# Reading a nanobody interface on a P-II signalling protein

## The target and its site

The target is nitrogen regulatory protein P-II from Actinomycetes, possibly one domain of the full sequence. P-II proteins help bacteria match their metabolism to the nitrogen available. The binder is a nanobody, a single antibody domain that grips mainly with three loops, CDR1 to CDR3. Every structure and outcome here is a model's prediction, not a laboratory measurement.

Target sequence: MRDVKRIELVVESGVAGRFLGALDSLGLTHRTVIPGIYGRGQHGERGGDPFSTFDNTFVLVAVDPDRIDEVLLALRPLLESVGGMCLVSDAQSVRY

Starting nanobody: QVKLEESGGGLVQAGGSLRLSCAASGSTFSLDIMGWFRQAPGKEREFVADISGSGDKIYYADSVKGRFTIYRDNYKNTVYLQMNSLKPEDTAVYYCNAVSYSLGAAYWGQGTQVTVSS

This is the structural model for those sequences.
Amino acid sequence: MRDVKRIELVVESGVAGRFLGALDSLGLTHRTVIPGIYGRGQHGERGGDPFSTFDNTFVLVAVDPDRIDEVLLALRPLLESVGGMCLVSDAQSVRY
Amino acid sequence: QVKLEESGGGLVQAGGSLRLSCAASGSTFSLDIMGWFRQAPGKEREFVADISGSGDKIYYADSVKGRFTIYRDNYKNTVYLQMNSLKPEDTAVYYCNAVSYSLGAAYWGQGTQVTVSS
């Protein structure tokens, strides 16, 4: 088993590409993307239409612990610009 | 340090067109994304479109897809927003935005007014 940082992003689907582009530029191409999830938007009034439940996208990526600060630095201006949720937790990657 | 200067705003009739320009100067080689946001009176700023530094990744807000086109001039550090089939709902101050992932920085222009009448 290998120690990792788990990053979970929930962002508006229309801007998910900005976040995926940032992860690509960092070489983090192995991630899980779940489009069309429901949630209250970080900009509540903008995403308040219940028929827009497919406005959010979930992204899961594991990052080596020594790279977490670099990755968060790249993500921060995106989150500040367009909003979103970003959770970081400690995890272990199970090697098969 | 990066400076962004918007131009091309103005008054236009519904159905008309405008082209916005955003010229970047300074340490522009580190910019990974440039794009446009807009803010109507009494509303939150909203995303419009962005384009990667290489030009190969382009994203639009649903409200502007098919009407607006973002593109960049590879030699001028300038991003354009061609706005066609304009609607009164497009009336807003349009802001240029640029992001550097490695610097963890976002840069904003001062905005250019777009007013779409009737």
């Amino acid at each position: 088993m290998r120690d990792v940082k788990r990053i979970e992003l929930v962002v508006e689907s229309g801007v998910a590409g900005r976040f995926l582009g940032a992860l690509d530029s960092l070489g983090l191409t192995h991630r899980t993307v779940i489009p069309g999830i429901y949630g209250r938007g970080q900009h509540g009034e903008r995403g308040g239409d219940p028929f827009s439940t497919f406005d959010n996208t979930f992204v899961l990526v594991a990052v080596d612990p020594d790279r977490i600060d670099e990755v968060l630095l790249a993500l921060r201006p995106l989150l500040e610009s367009v909003g979103g949720m970003c959770l970081v937790s400690d995890a272990q990657s199970v090697r098969y | 340090q990066v400076k962004l200067e918007e131009s091309g705003g103005g008054l236009v009739q519904a159905g008309g067109s405008l082209r916005l320009s955003c010229a970047a100067s300074g340490s522009t080689f580190s910019l990974d994304i440039m794009g446009w946001f807009r803010q109507a009176p009494g509303k939150e700023r909203e995303f419009v479109a962005d384009i990667s530094g290489s030009g190969d990744k382009i994203y639009y807000a649903d409200s502007v897809k098919g009407r607006f086109t973002i593109y960049r001039d590879n030699y001028k550090n300038t991003v354009y927003l061609q706005m066609n089939s304009l609607k009164p709902e497009d009336t807003a101050v349009y802001y240029c935005n640029a992001v550097s992932y490695s610097l963890g920085a976002a840069y904003w222009g001062q905005g250019t007014q777009v007013t779409v009448s009737s």

Residues are counted straight along each chain, not by an antibody numbering scheme.

The site lies across two target helices and a neighbouring loop. One helix carries Gly17, Arg18, Ala22, Asp24 and Ser25; the other carries Ala74, Pro77, Leu78 and Ser81; the loop adds Val15. It is a mostly small and greasy surface with a few charges.

In the starting model, the binder's Asp50 pairs with the target's Arg18, and its Lys57 with the target's Asp24. Binder Tyr101 lies over Ala22, Ser25, Ala74 and Leu78, while Val99 covers Pro77 and Leu78. The framework helps too: Phe37 rests on Arg18, Ser81 and Val82, Phe47 on Val15, and Trp108 on Ser81.

Each variant below is compared with the reference, meaning the best design so far.

## CDR2 and its neighbours around Arg18

Q: Does predicted binding rise after asparagine in place of Tyr59, in CDR2?

A: Yes, it is predicted to rise, and the variant becomes the reference. Tyr59 rests against the target's Gly17, and Asn59 keeps that contact with a smaller, more polar side chain. The slimmer shape may suit this spot better, but the contacts alone don't explain the gain.

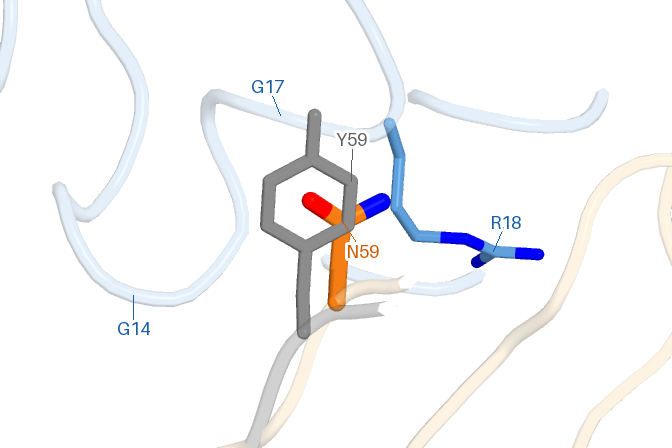
Asparagine (orange) in place of the binder's Tyr59 (gray), near Gly14, Gly17 and Arg18 of the target (blue). Each close-up shows one of several predicted models, with close polar atoms joined by dashes; the text goes by what most predictions agree on, which may be fewer bonds.

Q: Is there any predicted binding benefit from valine in place of Ile33, in CDR1, together with proline in place of Tyr101, in CDR3?

A: None; the pair is a large predicted liability, and the reference stands. Ile33 only grazes the target's Arg18, whereas Tyr101 spreads over Ala22, Ser25, Ala74 and Leu78. With both changed, the model finds no trustworthy placement. Proline lacks the aromatic ring that covers those residues, a likely factor, though the two replacements aren't separated.

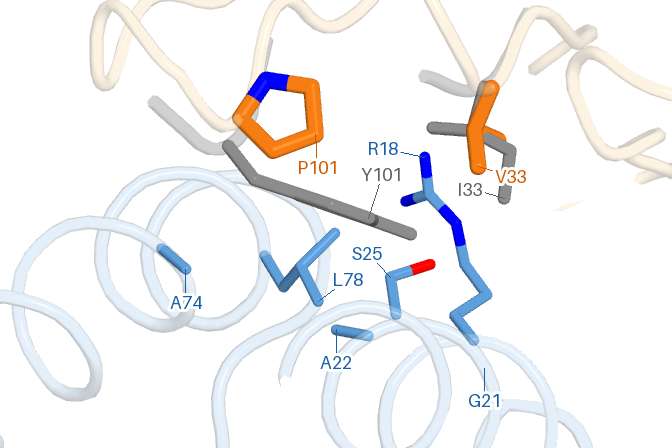
Proline in place of Tyr101 and valine in place of Ile33, laid onto the earlier design's pose, near the target's Arg18, Ala22, Ser25, Ala74 and Leu78.

Q: Could glutamine in place of Asp50, in CDR2, strengthen the binder's hold on the target?

A: No, it likely weakens it, and by a wide margin, so the reference is unchanged. Asp50 lies against the target's Arg18 and forms a salt bridge with it. Glutamine is polar but uncharged, so it can't replace that bridge, and the predicted complex loses its definition. The missing negative charge is the probable reason.

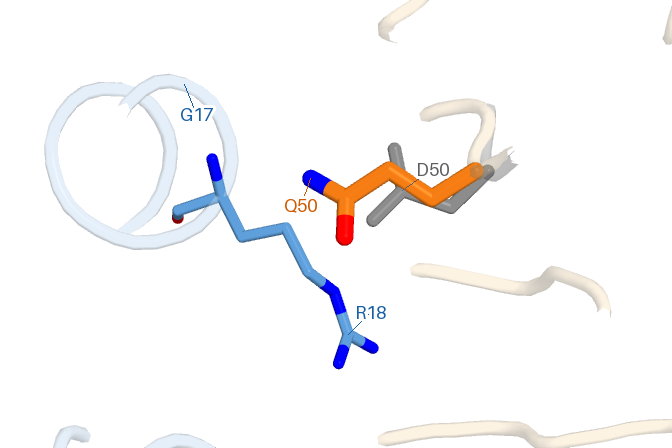
Glutamine in place of Asp50, laid onto the earlier design's pose, beside the target's Gly17 and Arg18.

## CDR1 and CDR3, between Arg18 and Pro77

Q: Would leucine in place of Ile33 plus lysine in place of Ala105, in CDR3, help or hurt the interaction with the target?

A: Help, by prediction, and both replacements enter the reference. Ile33 makes a faint contact with the target's Arg18; Leu33 keeps it and adds an equally light one with Leu78. Lys105 touches Pro77 as slightly as Ala105 does. The extra greasy contact may contribute, but the gain belongs to the pair.

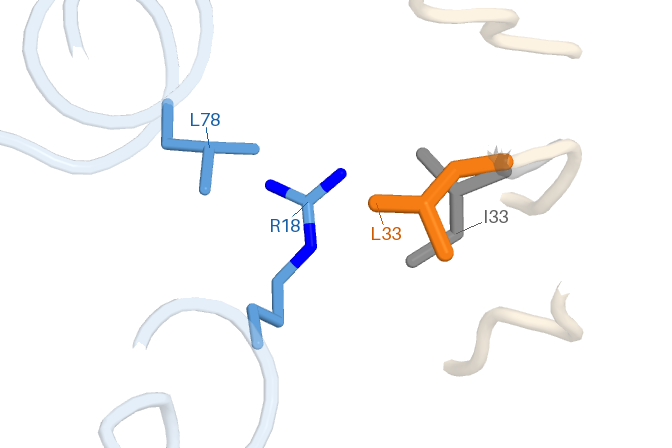
Leucine in place of Ile33, near Arg18 and Leu78 of the target.

Q: Does predicted binding rise after tyrosine in place of Asp50?

A: No, it is expected to fall steeply, and the reference stays put. Asp50 still holds its salt bridge to the target's Arg18. Tyrosine is larger and aromatic but has no negative charge to offer, and the model can't settle on a binding arrangement. As with glutamine, losing the charge is the simplest inference.

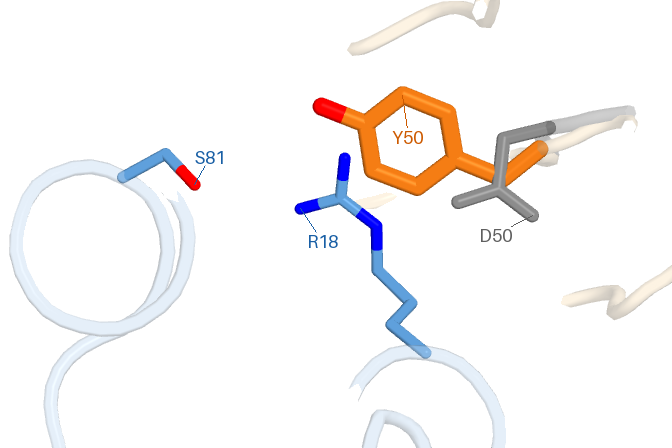
Tyrosine in place of Asp50, laid onto the earlier design's pose, near the target's Arg18 and Ser81.

Q: Is there any predicted benefit from arginine in place of Ser100 together with methionine in place of Gly104, both in CDR3?

A: None. It's a severe liability in the model, and the reference is kept. Ser100 lightly meets the target's Pro77, while Gly104 uses its backbone to hydrogen-bond with Arg76. The double variant has no dependable pose. Both new side chains are much bulkier, so crowding is plausible, but which one does the damage is unknown.

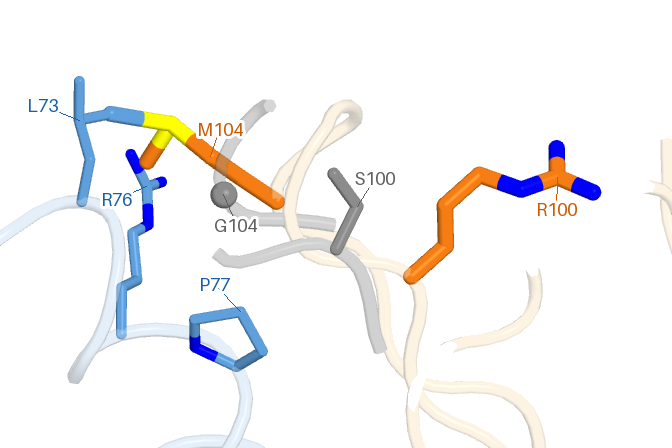
Methionine in place of Gly104 and arginine in place of Ser100, near Leu73, Arg76 and Pro77 of the target.

Q: Could glutamine in place of Asp50, combined with phenylalanine in place of Tyr101, improve the binder's grip?

A: No, the grip is predicted to be far weaker, and the reference holds. Asp50 supplies the salt bridge to the target's Arg18, and Tyr101 covers Ala22, Ser25 and Ala74. Neither contact can be read reliably in the variant. Glutamine at 50 fails alone, so the lost charge probably suffices; this pair says little about phenylalanine.

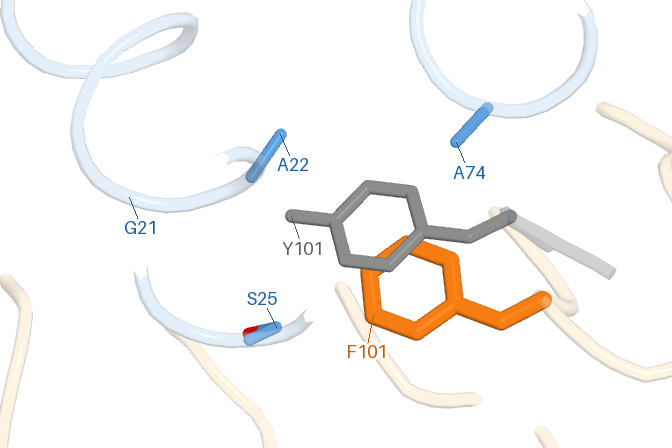
Phenylalanine in place of Tyr101, laid onto the earlier design's pose, near Gly21, Ala22, Ser25 and Ala74 of the target.

## CDR3 along the second helix

Q: Would valine in place of Ser102 and tryptophan in place of Leu103 help or hurt the interaction?

A: Hurt, and heavily, according to the model; the reference is unchanged. Both original residues sit at the edge of the site: Ser102 brushes the target's Leu73, and Leu103 brushes Leu73 and Arg76. The variant yields no reliable complex. Tryptophan's bulk may be too much here, though the pair can't show that by itself.

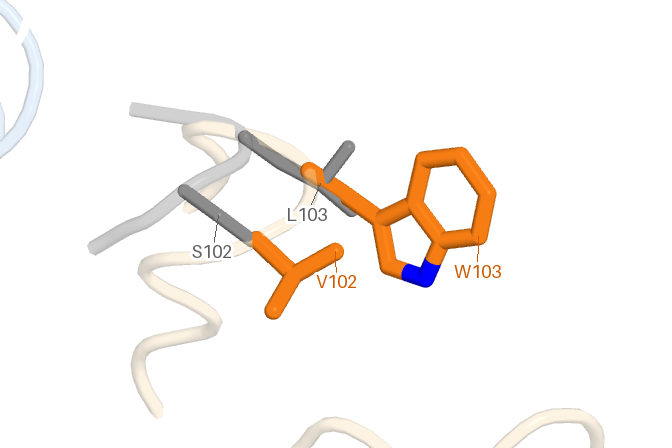
Tryptophan in place of Leu103 and valine in place of Ser102, laid onto the earlier design's pose, with no target residue close enough to be drawn.

Q: Does predicted binding rise after phenylalanine in place of Tyr101 and valine in place of Lys105?

A: No, it falls, plainly but not drastically, so the reference remains. Phe101 still covers the target's Ala22, Ser25 and Ala74, and Val105 still grazes Pro77, so the listed contacts don't explain the loss. What disappears is tyrosine's hydroxyl and lysine's charge; either might matter.

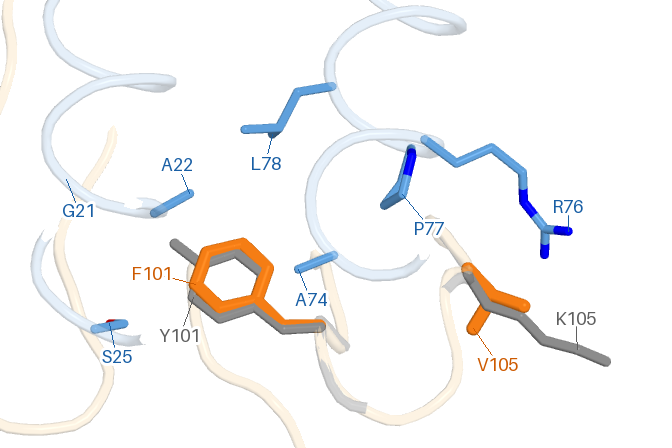
Phenylalanine in place of Tyr101 and valine in place of Lys105, near Ala22, Ser25, Ala74 and Pro77 of the target.

Q: Is there any predicted benefit from leucine in place of Asp50 with tryptophan in place of Tyr101?

A: None; the combination is strongly unfavorable in the model, and the reference stays. Asp50's salt bridge to the target's Arg18 can't be made by leucine, which is greasy and uncharged. Tryptophan is also larger than the tyrosine lying over Ala22, Ser25 and Ala74. The lost charge is a likely cause, while tryptophan's share stays open.

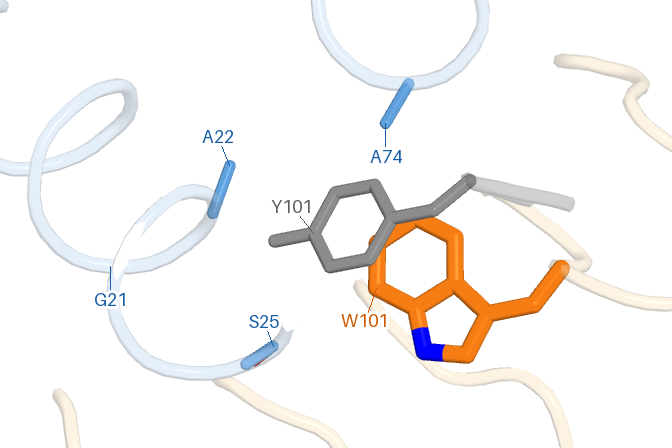
Tryptophan in place of Tyr101, laid onto the earlier design's pose, near Gly21, Ala22, Ser25 and Ala74 of the target.

## The Pro77 end of CDR3

Q: Could serine in place of Phe29, in CDR1, plus asparagine in place of Ala106, in CDR3, strengthen the binder's hold?

A: Yes, it likely does, and both replacements are carried forward. Position 29 has no steady target contact before or after. Ala106 merely skims the target's Pro77, but Asn106 rests firmly on it, and its side chain hydrogen-bonds with Pro77's backbone and with Glu80. Those new polar contacts probably drive the gain, although serine's part is untested.

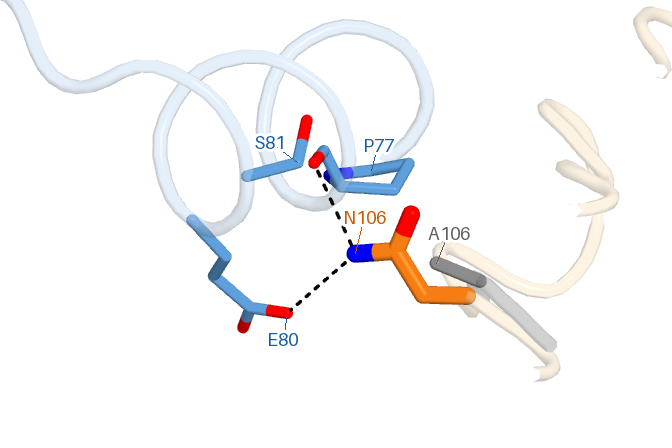
Asparagine in place of Ala106, near Pro77, Glu80 and Ser81 of the target.

Q: Would alanine in place of Ser102 help or hurt the interaction?

A: Neither, really: predicted binding stays about level, and the reference is kept. Ser102 makes only a slight contact with the target's Leu73, and Ala102 makes the same one. Serine's hydroxyl therefore seems to do little here.

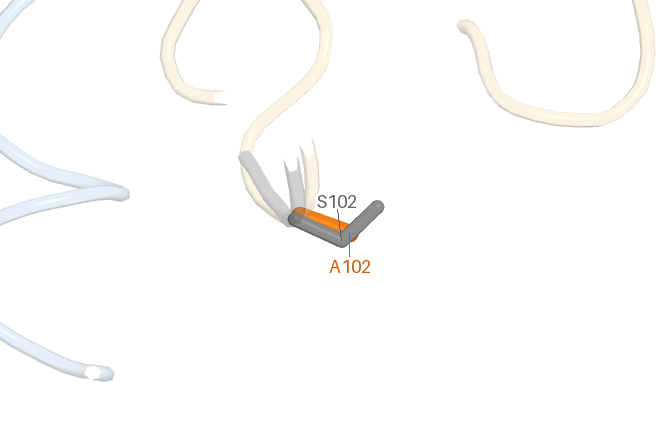
Alanine in place of Ser102, with no target residue close enough to be drawn.

## CDR3 beside Leu73

Q: Does predicted binding rise after asparagine in place of Asp32, in CDR1, and phenylalanine in place of Leu103?

A: No, a sharp fall is predicted, and the reference stands. Asp32 has no steady contact with the target, and Leu103 just reaches Leu73. In the variant, neither residue has a position that can be trusted. A lost charge or a larger side chain could be responsible, and this pair can't tell them apart.

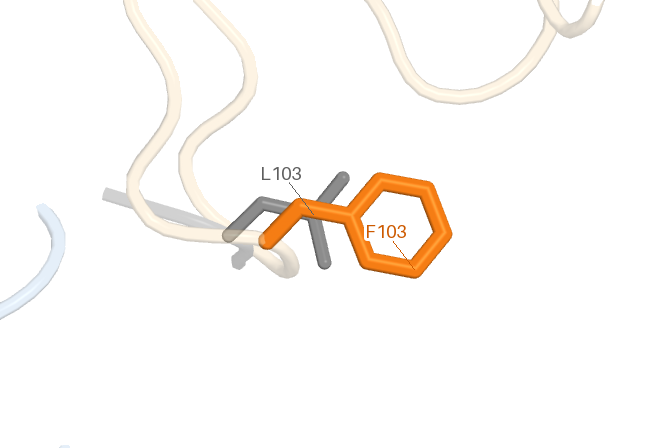
Phenylalanine in place of Leu103, from the variant that also changes Asp32, laid onto the earlier design's pose, with no target residue close enough to be drawn.

Q: Is there any predicted benefit from phenylalanine in place of Leu103 alone?

A: None. By itself it is a large predicted liability, so the reference is unchanged. Leu103's light touch on the target's Leu73 gives way to an unresolved pose. This replacement is thus enough to cause the collapse without any change at Asp32. Phenylalanine's greater size may be poorly tolerated, but so small a contact doesn't explain so large a loss.

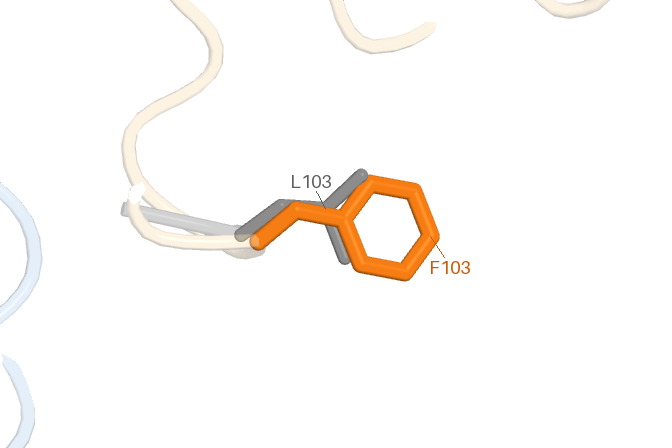
Phenylalanine in place of Leu103 as a single replacement, laid onto the earlier design's pose, with no target residue close enough to be drawn.

Q: Could serine in place of Leu33 and asparagine in place of Gly104 improve the binder's grip?

A: No, they likely loosen it badly, and the reference holds. Leu33 lightly meets the target's Arg18 and Leu78; Gly104 lies near Leu73, Arg76 and Pro77. The model offers no firm pose for the pair. Serine gives up greasy surface and asparagine adds a side chain where glycine has none, so either could be at fault.

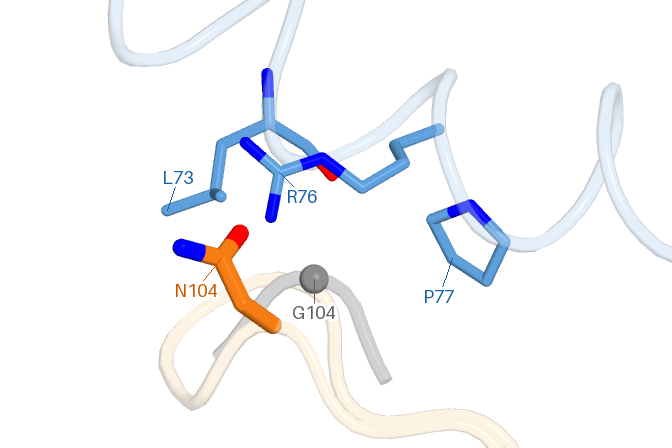
Asparagine in place of Gly104, laid onto the earlier design's pose, near Leu73, Arg76 and Pro77 of the target.

Q: Would phenylalanine in place of Gly104 and valine in place of Asn106 help or hurt the interaction?

A: Hurt, with a large predicted loss, and the reference remains. Asn106 hydrogen-bonds with Glu80 and the backbone of Pro77 on the target, which valine's side chain cannot do. Phenylalanine also puts a big ring where Gly104 has only light contacts. Both changes look costly, but their shares can't be divided.

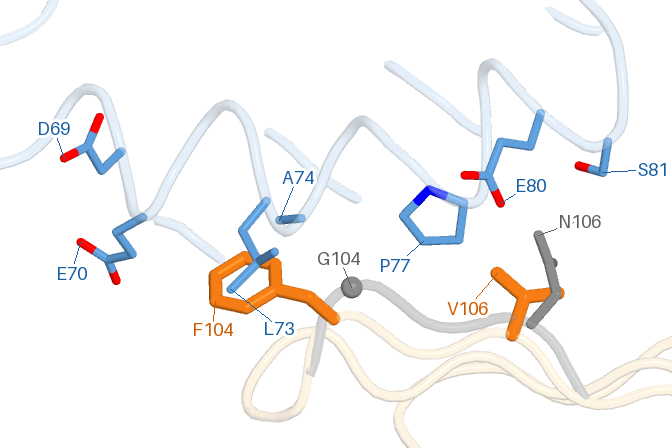
Valine in place of Asn106 and phenylalanine in place of Gly104, laid onto the earlier design's pose, near Leu73, Pro77, Glu80 and Ser81 of the target.

## Asp56 in CDR2

Q: Does predicted binding rise after serine in place of Asp56?

A: No, it is predicted to drop a long way, and the reference is kept. Asp56 has no steady contact with the target, yet the model loses its confident pose once serine replaces it. Losing the negative charge may act indirectly, but the contacts offer no explanation.

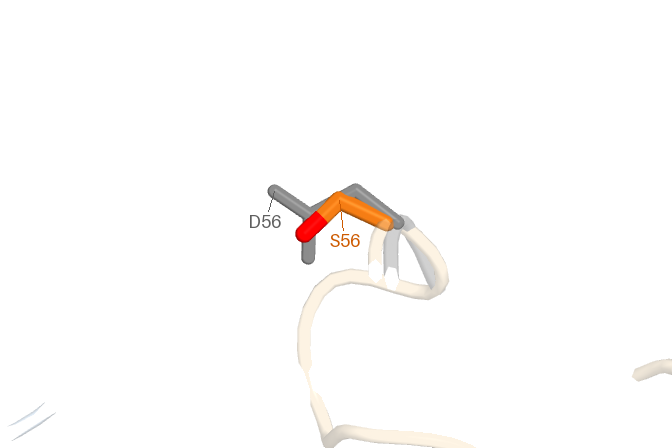
Serine in place of Asp56, laid onto the earlier design's pose, with no target residue close enough to be drawn.

## The finished design

The overall best is the variant that brought in Ser29 and Asn106, on top of Asn59, Leu33 and Lys105. It is predicted to be far better than the starting nanobody, with a confident modelled interface.

Final nanobody: QVKLEESGGGLVQAGGSLRLSCAASGSTSSLDLMGWFRQAPGKEREFVADISGSGDKINYADSVKGRFTIYRDNYKNTVYLQMNSLKPEDTAVYYCNAVSYSLGKNYWGQGTQVTVSS

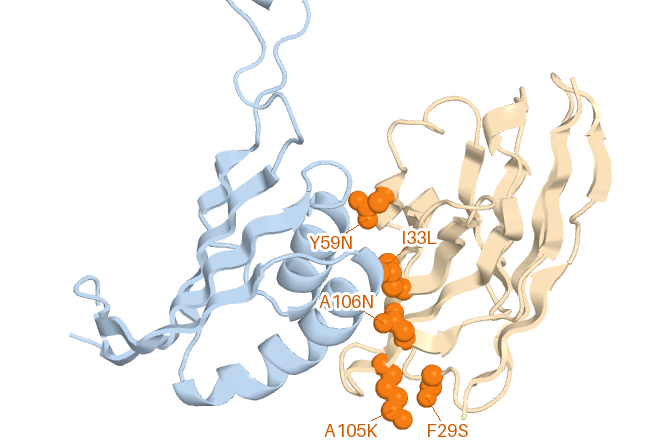
The whole final complex, with the target pale blue, the binder pale orange and the side chains that differ from the start shown as orange spheres.

## What this target wants from a binder

The predictions favor a negative charge facing the target's Arg18. Aspartate at binder position 50 supplies it, and every variant without it fares far worse, including the two where it is the only change. Lys57, opposite the target's Asp24, is a matching pair that was never tested.

Position 59 favors a small polar side chain, asparagine over tyrosine, beside Gly17. Position 101 appears to want an aromatic ring over Ala22, Ser25 and Ala74. Tyrosine is the safest choice, though its replacements were always tested alongside others. Val99 and the framework residues Phe37, Phe47 and Trp108 add greasy cover that was left unchanged throughout.

At position 106, a side chain able to hydrogen-bond with Glu80 and the backbone of Pro77 looks valuable, and asparagine fits that role. At position 33, leucine is the best supported choice, but only from paired changes.

The predictions advise against bulk near Leu73. Leucine should stay at 103, since phenylalanine alone is damaging, and glycine is the prudent choice at 104, where every larger residue appeared in a failing pair. Position 102 tolerates serine or alanine equally. Asp56 is worth keeping too, even though its contacts don't show why.